# Reading a nanobody interface, one mutation at a time

Target, a metal-binding protein from Pseudomonadota: MTFWNRRHFLAVVPAALMACSAQATPTEIVVHKSPSCGCCNLWIDHVRAAGFQVRAVDVADTTPIATRLGVPANLRSCHTAEIGGYVIEGHVPAREIRRLLTERSDAAGLAVPGMPLGSPGMEMGDRRENYDVILFDRAGGTRIFASY

Starting nanobody, numbered straight along the chain: QVQLVESGGGLVQPGGSLRLSCAASGSNFEGAIMGWYRQAPGKQRELVAHIFMKDYKHYADSVKGRFTISRDNAKNTVYLQMNSLKPEDTAVYYCNEFIFSGSEGGYYGGGFYESWGQGTQVTVSS

Folding the sequences together gives this model.
Amino acid sequence: MTFWNRRHFLAVVPAALMACSAQATPTEIVVHKSPSCGCCNLWIDHVRAAGFQVRAVDVADTTPIATRLGVPANLRSCHTAEIGGYVIEGHVPAREIRRLLTERSDAAGLAVPGMPLGSPGMEMGDRRENYDVILFDRAGGTRIFASY
Amino acid sequence: QVQLVESGGGLVQPGGSLRLSCAASGSNFEGAIMGWYRQAPGKQRELVAHIFMKDYKHYADSVKGRFTISRDNAKNTVYLQMNSLKPEDTAVYYCNEFIFSGSEGGYYGGGFYESWGQGTQVTVSS
């Protein structure tokens, strides 16, 4: 006499949620700047507000560090930062740093040359100028990563 | 009280050169972003160049390659070397001193201190 007891344990494994808990993205930015750089401090505030941790390293001159890290001379700014094996030169918007880290672009880093008005940490009232975020490689090749 | 005094303006022919100077007094010059702005008749004031410390320079696209900003911290003076001048460079040129008062904790709520010179006229005309 065959009567089937269906004791099916439906093991609903919430597998999709567990896969999303993996930590993959670096969160600490190391920033080299002059101690007197007010706009550098405001940029640090900007990236902290975006969820990055920041360790600031005061240096008298960022030129040796920017040179060692391979920042082309024409892309230099007032601070040189590092995150996740990338170089971040100047007033780069936090969203572009996060995009770089997420996409894992094959590059040395990002730069915003100089100190464009209205870039993060350079908010001077309603004064604003257009600027590009430049992706650069270790051989000195460049391309526009974003435009503002 | 900060004072900024521009000098070196004048009349030149197209292709000529001028060197502007701006002497600052009563300021923390080394901690400042020093800049040159210009205003042509009927136009808004626009950034020409600015410099932080000795080597961190930015130029407007219209002047890149022709103008050079520099500073001498011992003299509290910022310079603008203007080469290959064009009629469209005709304007009053203003020195600007800008100091951010922000800190690592001063997100968007940090202030700034800004001072302007009275301006110097540059006229490029044949």

Every structure and binding effect described here is computed rather than measured, and any of them could be wrong.

## CDR2 beside the target's Ser34

Problem: The first parent sequence is the starting nanobody, with Met53 in CDR2. Quick question: does M53P make the binder bind the target better?

Solution: No, it is predicted to bind worse, so the parent sequence stays as it is. In the parent, the binder's Met53 lies against the target's Ser34. With Pro53, the model no longer settles on a trustworthy placement for the nanobody, so there are no new contacts to read. One possible reason is that proline is a stiff residue with a shorter side chain, which may suit neither the loop nor the contact with Ser34.

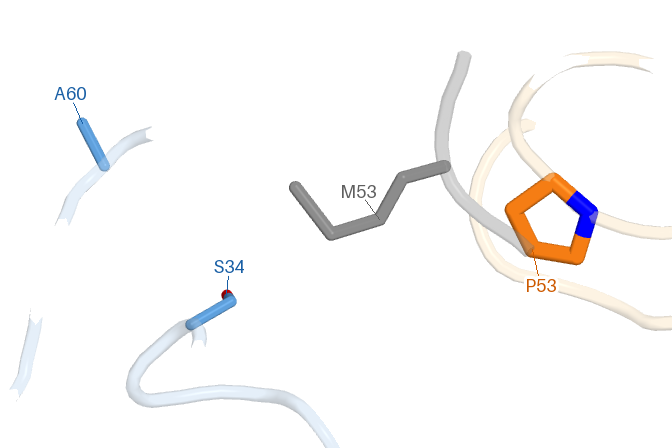
Close-up of M53P with the target's Ser34 and Ala60; the old side chain is gray, the new one orange and the target's residues blue. Each close-up shows one of several predicted models, with close polar atoms joined by dashes; the discussion ignores those that don't recur across predictions.

## CDR3 across Gly38, Cys39 and the methionines

Problem: Phe100 sits in CDR3, the nanobody's longest binding loop. Is F100P likely to strengthen binding?

Solution: Yes, the prediction is that it does, and Pro100 joins the parent sequence. The old Phe100 reaches over the target's Gly38, Cys39, Leu42, Met122 and Met124. Pro100 keeps only Gly38 and Cys39, while the binder's His58, over in CDR2, now also rests on Met115. Losing three contacts and gaining one doesn't account for an improvement, so the contacts leave this result unexplained.

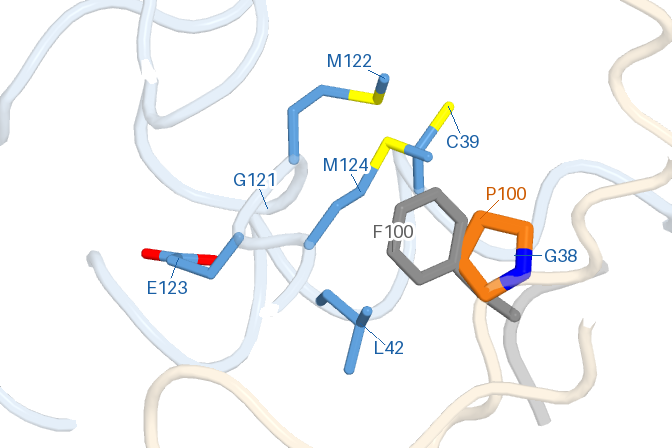
Close-up of F100P with the target's Gly38, Cys39, Leu42, Gly121, Met122, Glu123 and Met124.

Problem: Phe112 lies near the end of CDR3. Would F112Y be a gain or a loss for binding to the target?

Solution: A gain, according to the model, so Tyr112 is carried forward. Both the old Phe112 and the new Tyr112 lie against the target's Met124. The aromatic ring remains, and a polar hydroxyl is added. The recorded change is elsewhere: the binder's His58 side chain now hydrogen-bonds to the backbone of Met115. That extra bond may contribute to the gain, though how a change at 112 brings it about is unclear.

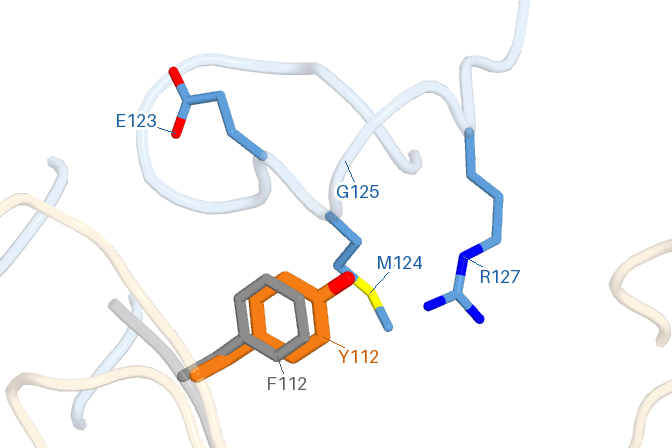
Close-up of F112Y with the target's Glu123, Met124, Gly125 and Arg127.

## CDR2 between Thr62, Met115 and Glu129

Problem: Tyr56 in CDR2 hydrogen-bonds to the target's Thr62, including its backbone, and also lies against Ser77 and Cys78. Quick question: does Y56W improve binding?

Solution: No, binding is predicted to get worse, and Tyr56 stays. Trp56 still covers Ser77 and Cys78 and adds Met115, but both hydrogen bonds to Thr62 are gone. Elsewhere, His58 loses its bond to the backbone of Met115, and Tyr112 loses Met124. The larger ring probably doesn't make up for the lost polar contacts.

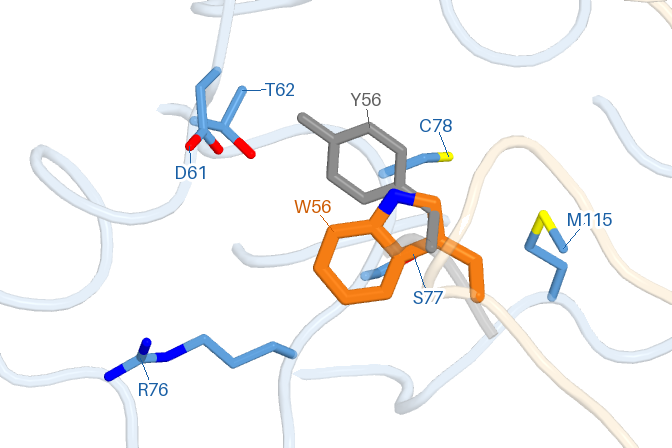
Close-up of Y56W with the target's Asp61, Thr62, Arg76, Ser77, Cys78 and Met115.

Problem: Two residues along, His58 hydrogen-bonds to Glu129 and to the backbone of Met115, and lies against Gly114, Met115, Pro116 and Glu129. Is H58T likely to strengthen binding?

Solution: No, it probably weakens it, and by a large margin in the prediction. The parent sequence is kept. Thr58 makes only slight contact with Glu129, and the whole nanobody shifts on the target. His50 also loses its hydrogen bond to the backbone of Met115 and its packing there. Some contacts appear in exchange, including one from Tyr56 to the backbone of Ser77. Threonine is probably too small to replace what histidine does here.

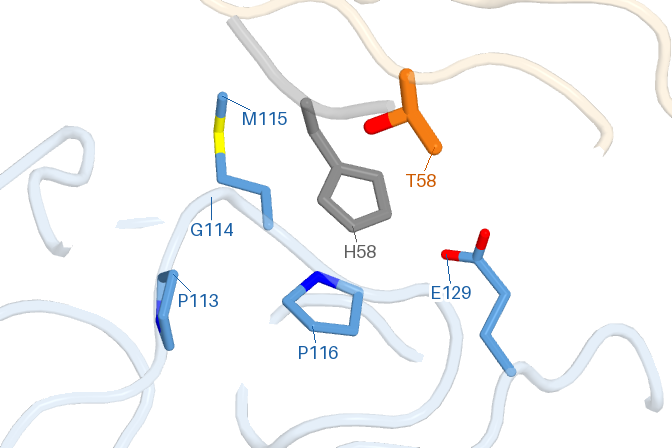
Close-up of H58T with the target's Pro113, Gly114, Met115, Pro116 and Glu129.

## CDR2 and CDR3 changed together

Problem: This variant alters three aromatic residues at once: Phe52 in CDR2, and Phe98 and Tyr112 in CDR3. Would F52L + F98N + Y112T be a gain or a loss for binding?

Solution: Neither one; predicted binding stays about the same, and none of the three is carried forward. Leu52 keeps Met115 but loses Cys37. Asn98 still lies against Met124, as Phe98 did. Thr112 gives up Met124 for faint contact with Leu42 and Glu123. The nanobody also shifts: Met53 gains Cys37 and Cys78, while Leu47 loses Leu117 and His50 loses its bond to the backbone of Met115. Gains and losses may roughly cancel, but the separate effect of each mutation can't be told.

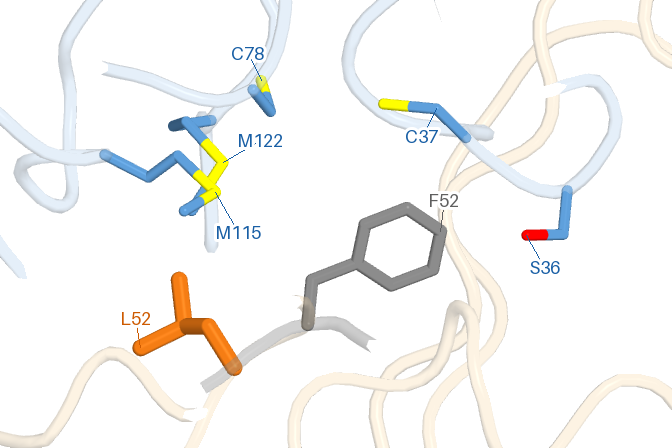
Close-up of F52L, from the triple variant, with the target's Ser36, Cys37, Cys78, Met115 and Met122.

## The start of CDR3, near Arg127

Problem: Asn96 has only a light touch on the target's Arg127. Quick question: does N96V make the nanobody bind better?

Solution: No, the model expects worse binding, and Asn96 remains. Val96 has no lasting contact with the target. Around it, Ile33 trades Cys39 for Met124, Phe52 gains Cys39 and Cys78, His50 loses Met115, and Met53 loses Ser34. Swapping a polar side chain for a greasy one beside a charged arginine may be unfavorable, but with so light a contact at the start, that is a tentative reading.

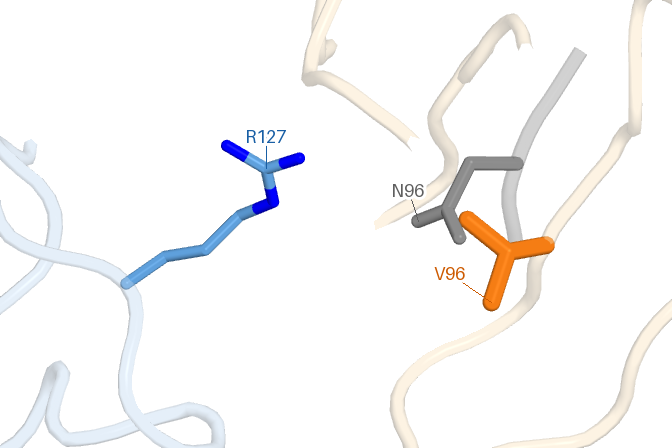
Close-up of N96V with the target's Arg127.

## CDR2 along Asp61 and Thr62

Problem: Tyr56 and phenylalanine differ only by a hydroxyl group. Is Y56F likely to strengthen binding?

Solution: No, it probably weakens it, so the parent sequence again keeps Tyr56. Phe56 holds on to Ser77 and Cys78 and gains Met115, yet both hydrogen bonds to Thr62 disappear. Tyr112 also loses Met124. Because the ring is retained, the likeliest reason for the loss is the missing hydroxyl.

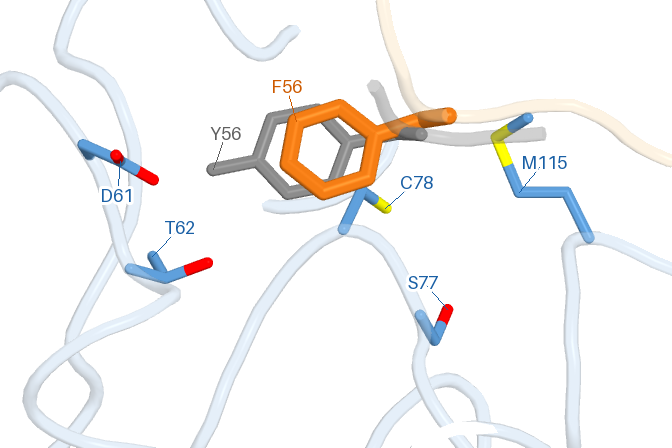
Close-up of Y56F with the target's Asp61, Thr62, Ser77, Cys78 and Met115.

Problem: Asp55 in CDR2 sits close to the target's Asp61, placing two negative charges near each other. Would D55R be a gain or a loss?

Solution: A gain is predicted, and Arg55 enters the parent sequence. Arg55 lies against Asp61 and forms a salt bridge with it. Met53 loses its packing on Ser34 and Tyr112 loses Met124, so the gain comes despite weaker contacts nearby. Replacing a repulsion with an attraction is the probable reason.

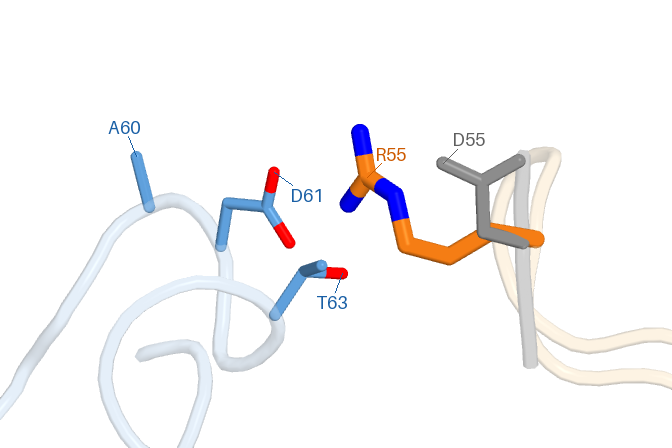
Close-up of D55R with the target's Ala60, Asp61 and Thr63.

Problem: Lys57 only brushes the target's Gly114 and Met115. Quick question: does K57T help binding?

Solution: No, it is predicted to bind worse, and Lys57 stays. Thr57 touches the same two residues just as lightly, and the binder's Ser103 even gains a hydrogen bond to Asp45. Nothing in these contacts explains the loss.

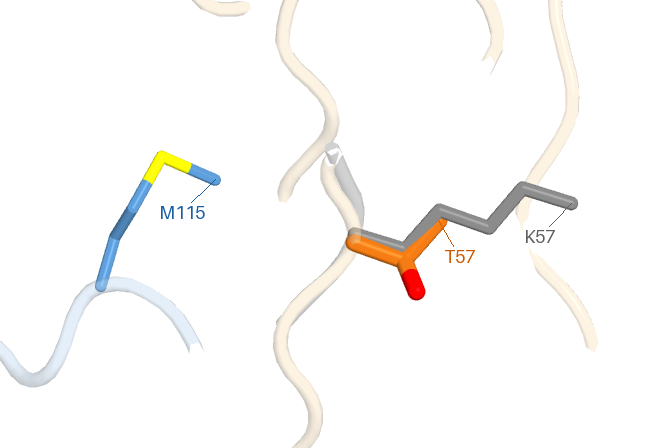
Close-up of K57T with the target's Met115.

## CDR2 and the CDR3 aromatic at 98

Problem: Met53 now only grazes Ser34 and Ala60, Lys54 has no lasting contact with the target, and Phe98 in CDR3 lies against Met124. Is M53L + K54G + F98W likely to strengthen binding?

Solution: Yes, likely, and all three mutations are carried forward. Leu53 makes light contact with Ser34 and Ser36, and Gly54 still has no lasting contact. Trp98 lies against both Met122 and Met124. Elsewhere in CDR3, Ser103 gains a hydrogen bond to Asp45, and Glu104 reaches Asn41 and Ile44. The wider aromatic surface at 98 may help, but the three mutations arrive together, so the credit can't be assigned.

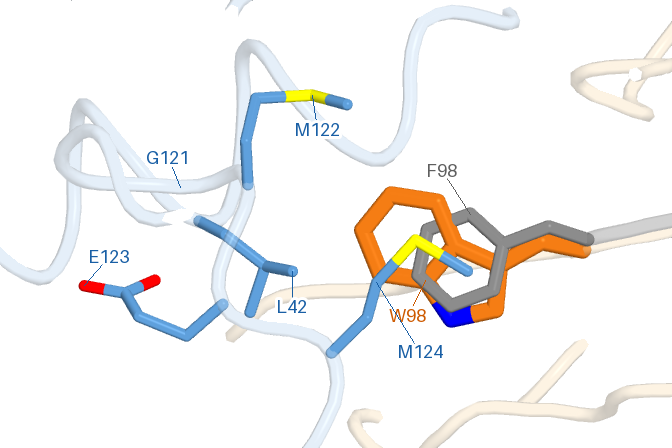
Close-up of F98W, from the triple variant, with the target's Leu42, Gly121, Met122, Glu123 and Met124.

## The CDR3 tip over Asn41 and Asp45

Problem: Gly102 lightly touches Gly38, Asn41, Leu42 and Asp45. Would G102D be a gain or a loss for binding to the target?

Solution: Neither one, as far as the model can tell, so Gly102 stays. Asp102 lies against Asn41, but Pro100 loses Cys39, and Ser103 loses both of its hydrogen bonds to Asp45, one made by its backbone. A new negative charge near Asp45 may offset the added contact.

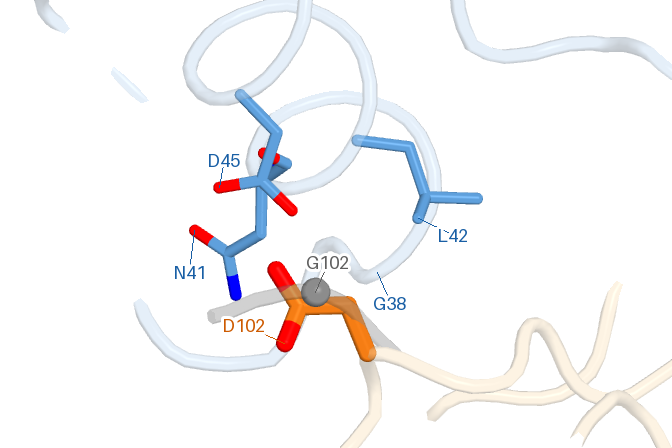
Close-up of G102D with the target's Gly38, Asn41, Leu42 and Asp45.

## CDR2 at positions 56 and 58 again

Problem: With Arg55 now next door, Tyr56 still bonds to Thr62. Quick question: does Y56V improve binding?

Solution: No, the prediction is worse binding, and Tyr56 is kept. Val56 covers Ser77 and Cys78 and adds Met115, but it has no hydrogen bond to Thr62. Arg55 picks up a bond to Thr62 while losing its packing on Asp61, and Phe52 loses Ser36. As with the other replacements here, the lost polar contact is the likely cause.

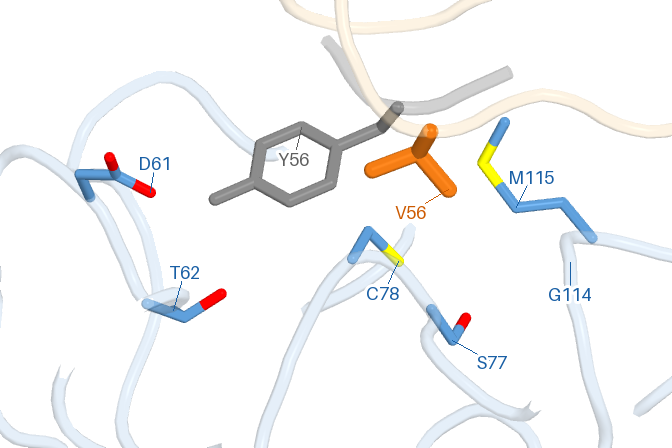
Close-up of Y56V with the target's Asp61, Thr62, Ser77, Cys78, Gly114 and Met115.

Problem: Methionine is long and flexible, but it lacks histidine's polar ring. Is H58M likely to strengthen binding?

Solution: No, it is expected to weaken binding greatly, and His58 stays. Met58 still lies against Met115 and Pro116, but the hydrogen bonds to Glu129 and to the backbone of Met115 are lost. Tyr56 also loses its bond to the backbone of Thr62. Greasy contact alone seems unable to stand in for histidine's polar one.

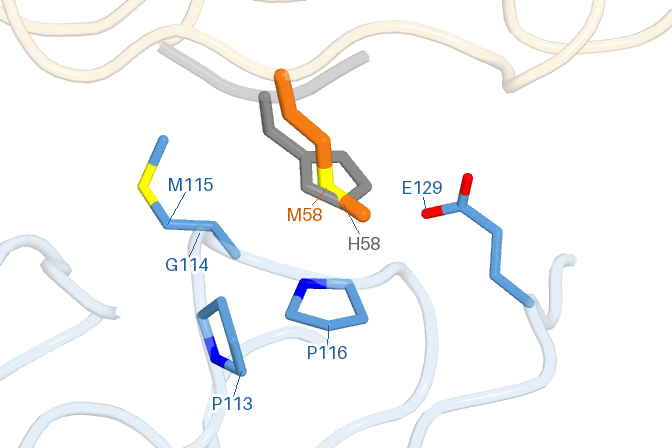
Close-up of H58M with the target's Pro113, Gly114, Met115, Pro116 and Glu129.

## CDR3 beside Arg48

Problem: Glu104 lies against Asn41 and Ile44 and forms a salt bridge with Arg48. Would E104Y be a gain or a loss?

Solution: Neither one; binding is predicted to stay about the same, and Glu104 is retained. Tyr104 gives up the salt bridge and Asn41, but keeps Ile44 and lies against Arg48. The aromatic contact may roughly repay the lost charge pairing.

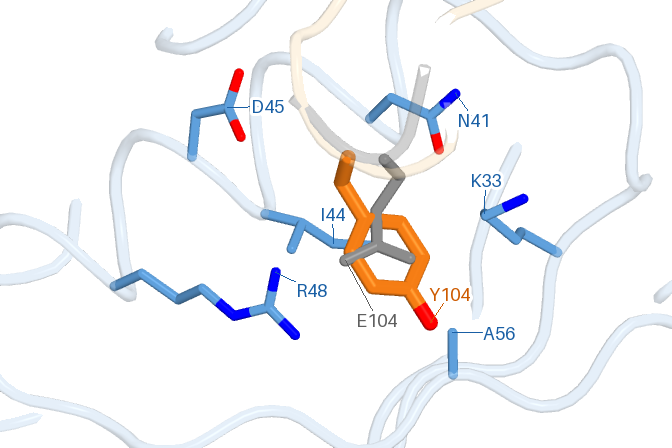
Close-up of E104Y with the target's Lys33, Asn41, Ile44, Asp45, Arg48 and Ala56.

## The design that comes out best

The best design overall carries M53L + K54G + D55R + F98W + F100P + F112Y, and is predicted to bind far better than the starting nanobody: QVQLVESGGGLVQPGGSLRLSCAASGSNFEGAIMGWYRQAPGKQRELVAHIFLGRYKHYADSVKGRFTISRDNAKNTVYLQMNSLKPEDTAVYYCNEWIPSGSEGGYYGGGYYESWGQGTQVTVSS

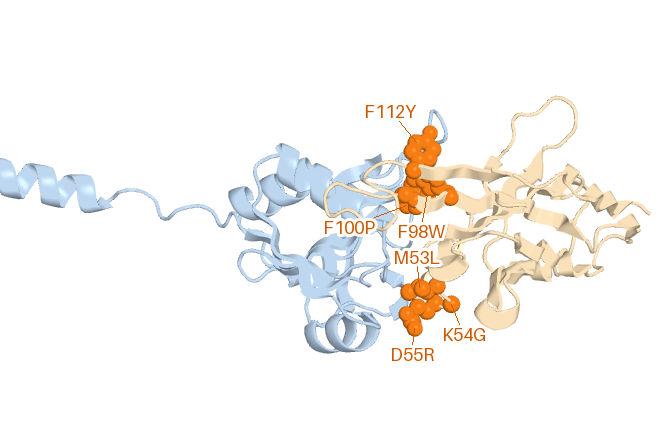
The whole final complex, with the target pale blue, the binder pale orange and the side chains that differ from the start shown as orange spheres.

## What this target wants from a binder

The predictions favor a CDR2 that is polar in the right places. Position 58 wants histidine, which bonds to Glu129 and the backbone of Met115; threonine and methionine both cost a great deal. Position 56 wants tyrosine, since tryptophan, phenylalanine and valine all keep Ser77 and Cys78 but lose the bonds to Thr62. Position 55 favors a positive charge facing Asp61, and an acid there is best avoided. Proline at 53 is also best avoided, while leucine is acceptable in combination.

In CDR3, proline at 100 and tyrosine at 112 are each favored over phenylalanine, though the contacts don't fully show why. A broad aromatic at 98 suits Met122 and Met124, but its own share of the gain is untested. Position 104 accepts glutamate or tyrosine, and aspartate at 102 brings no clear change. Asn96 and Lys57 are better left alone, even though they hardly touch the target. His50 on Met115 and Glu114, paired with Arg127, also belong to the final interface, but neither is varied here, so their importance remains a guess.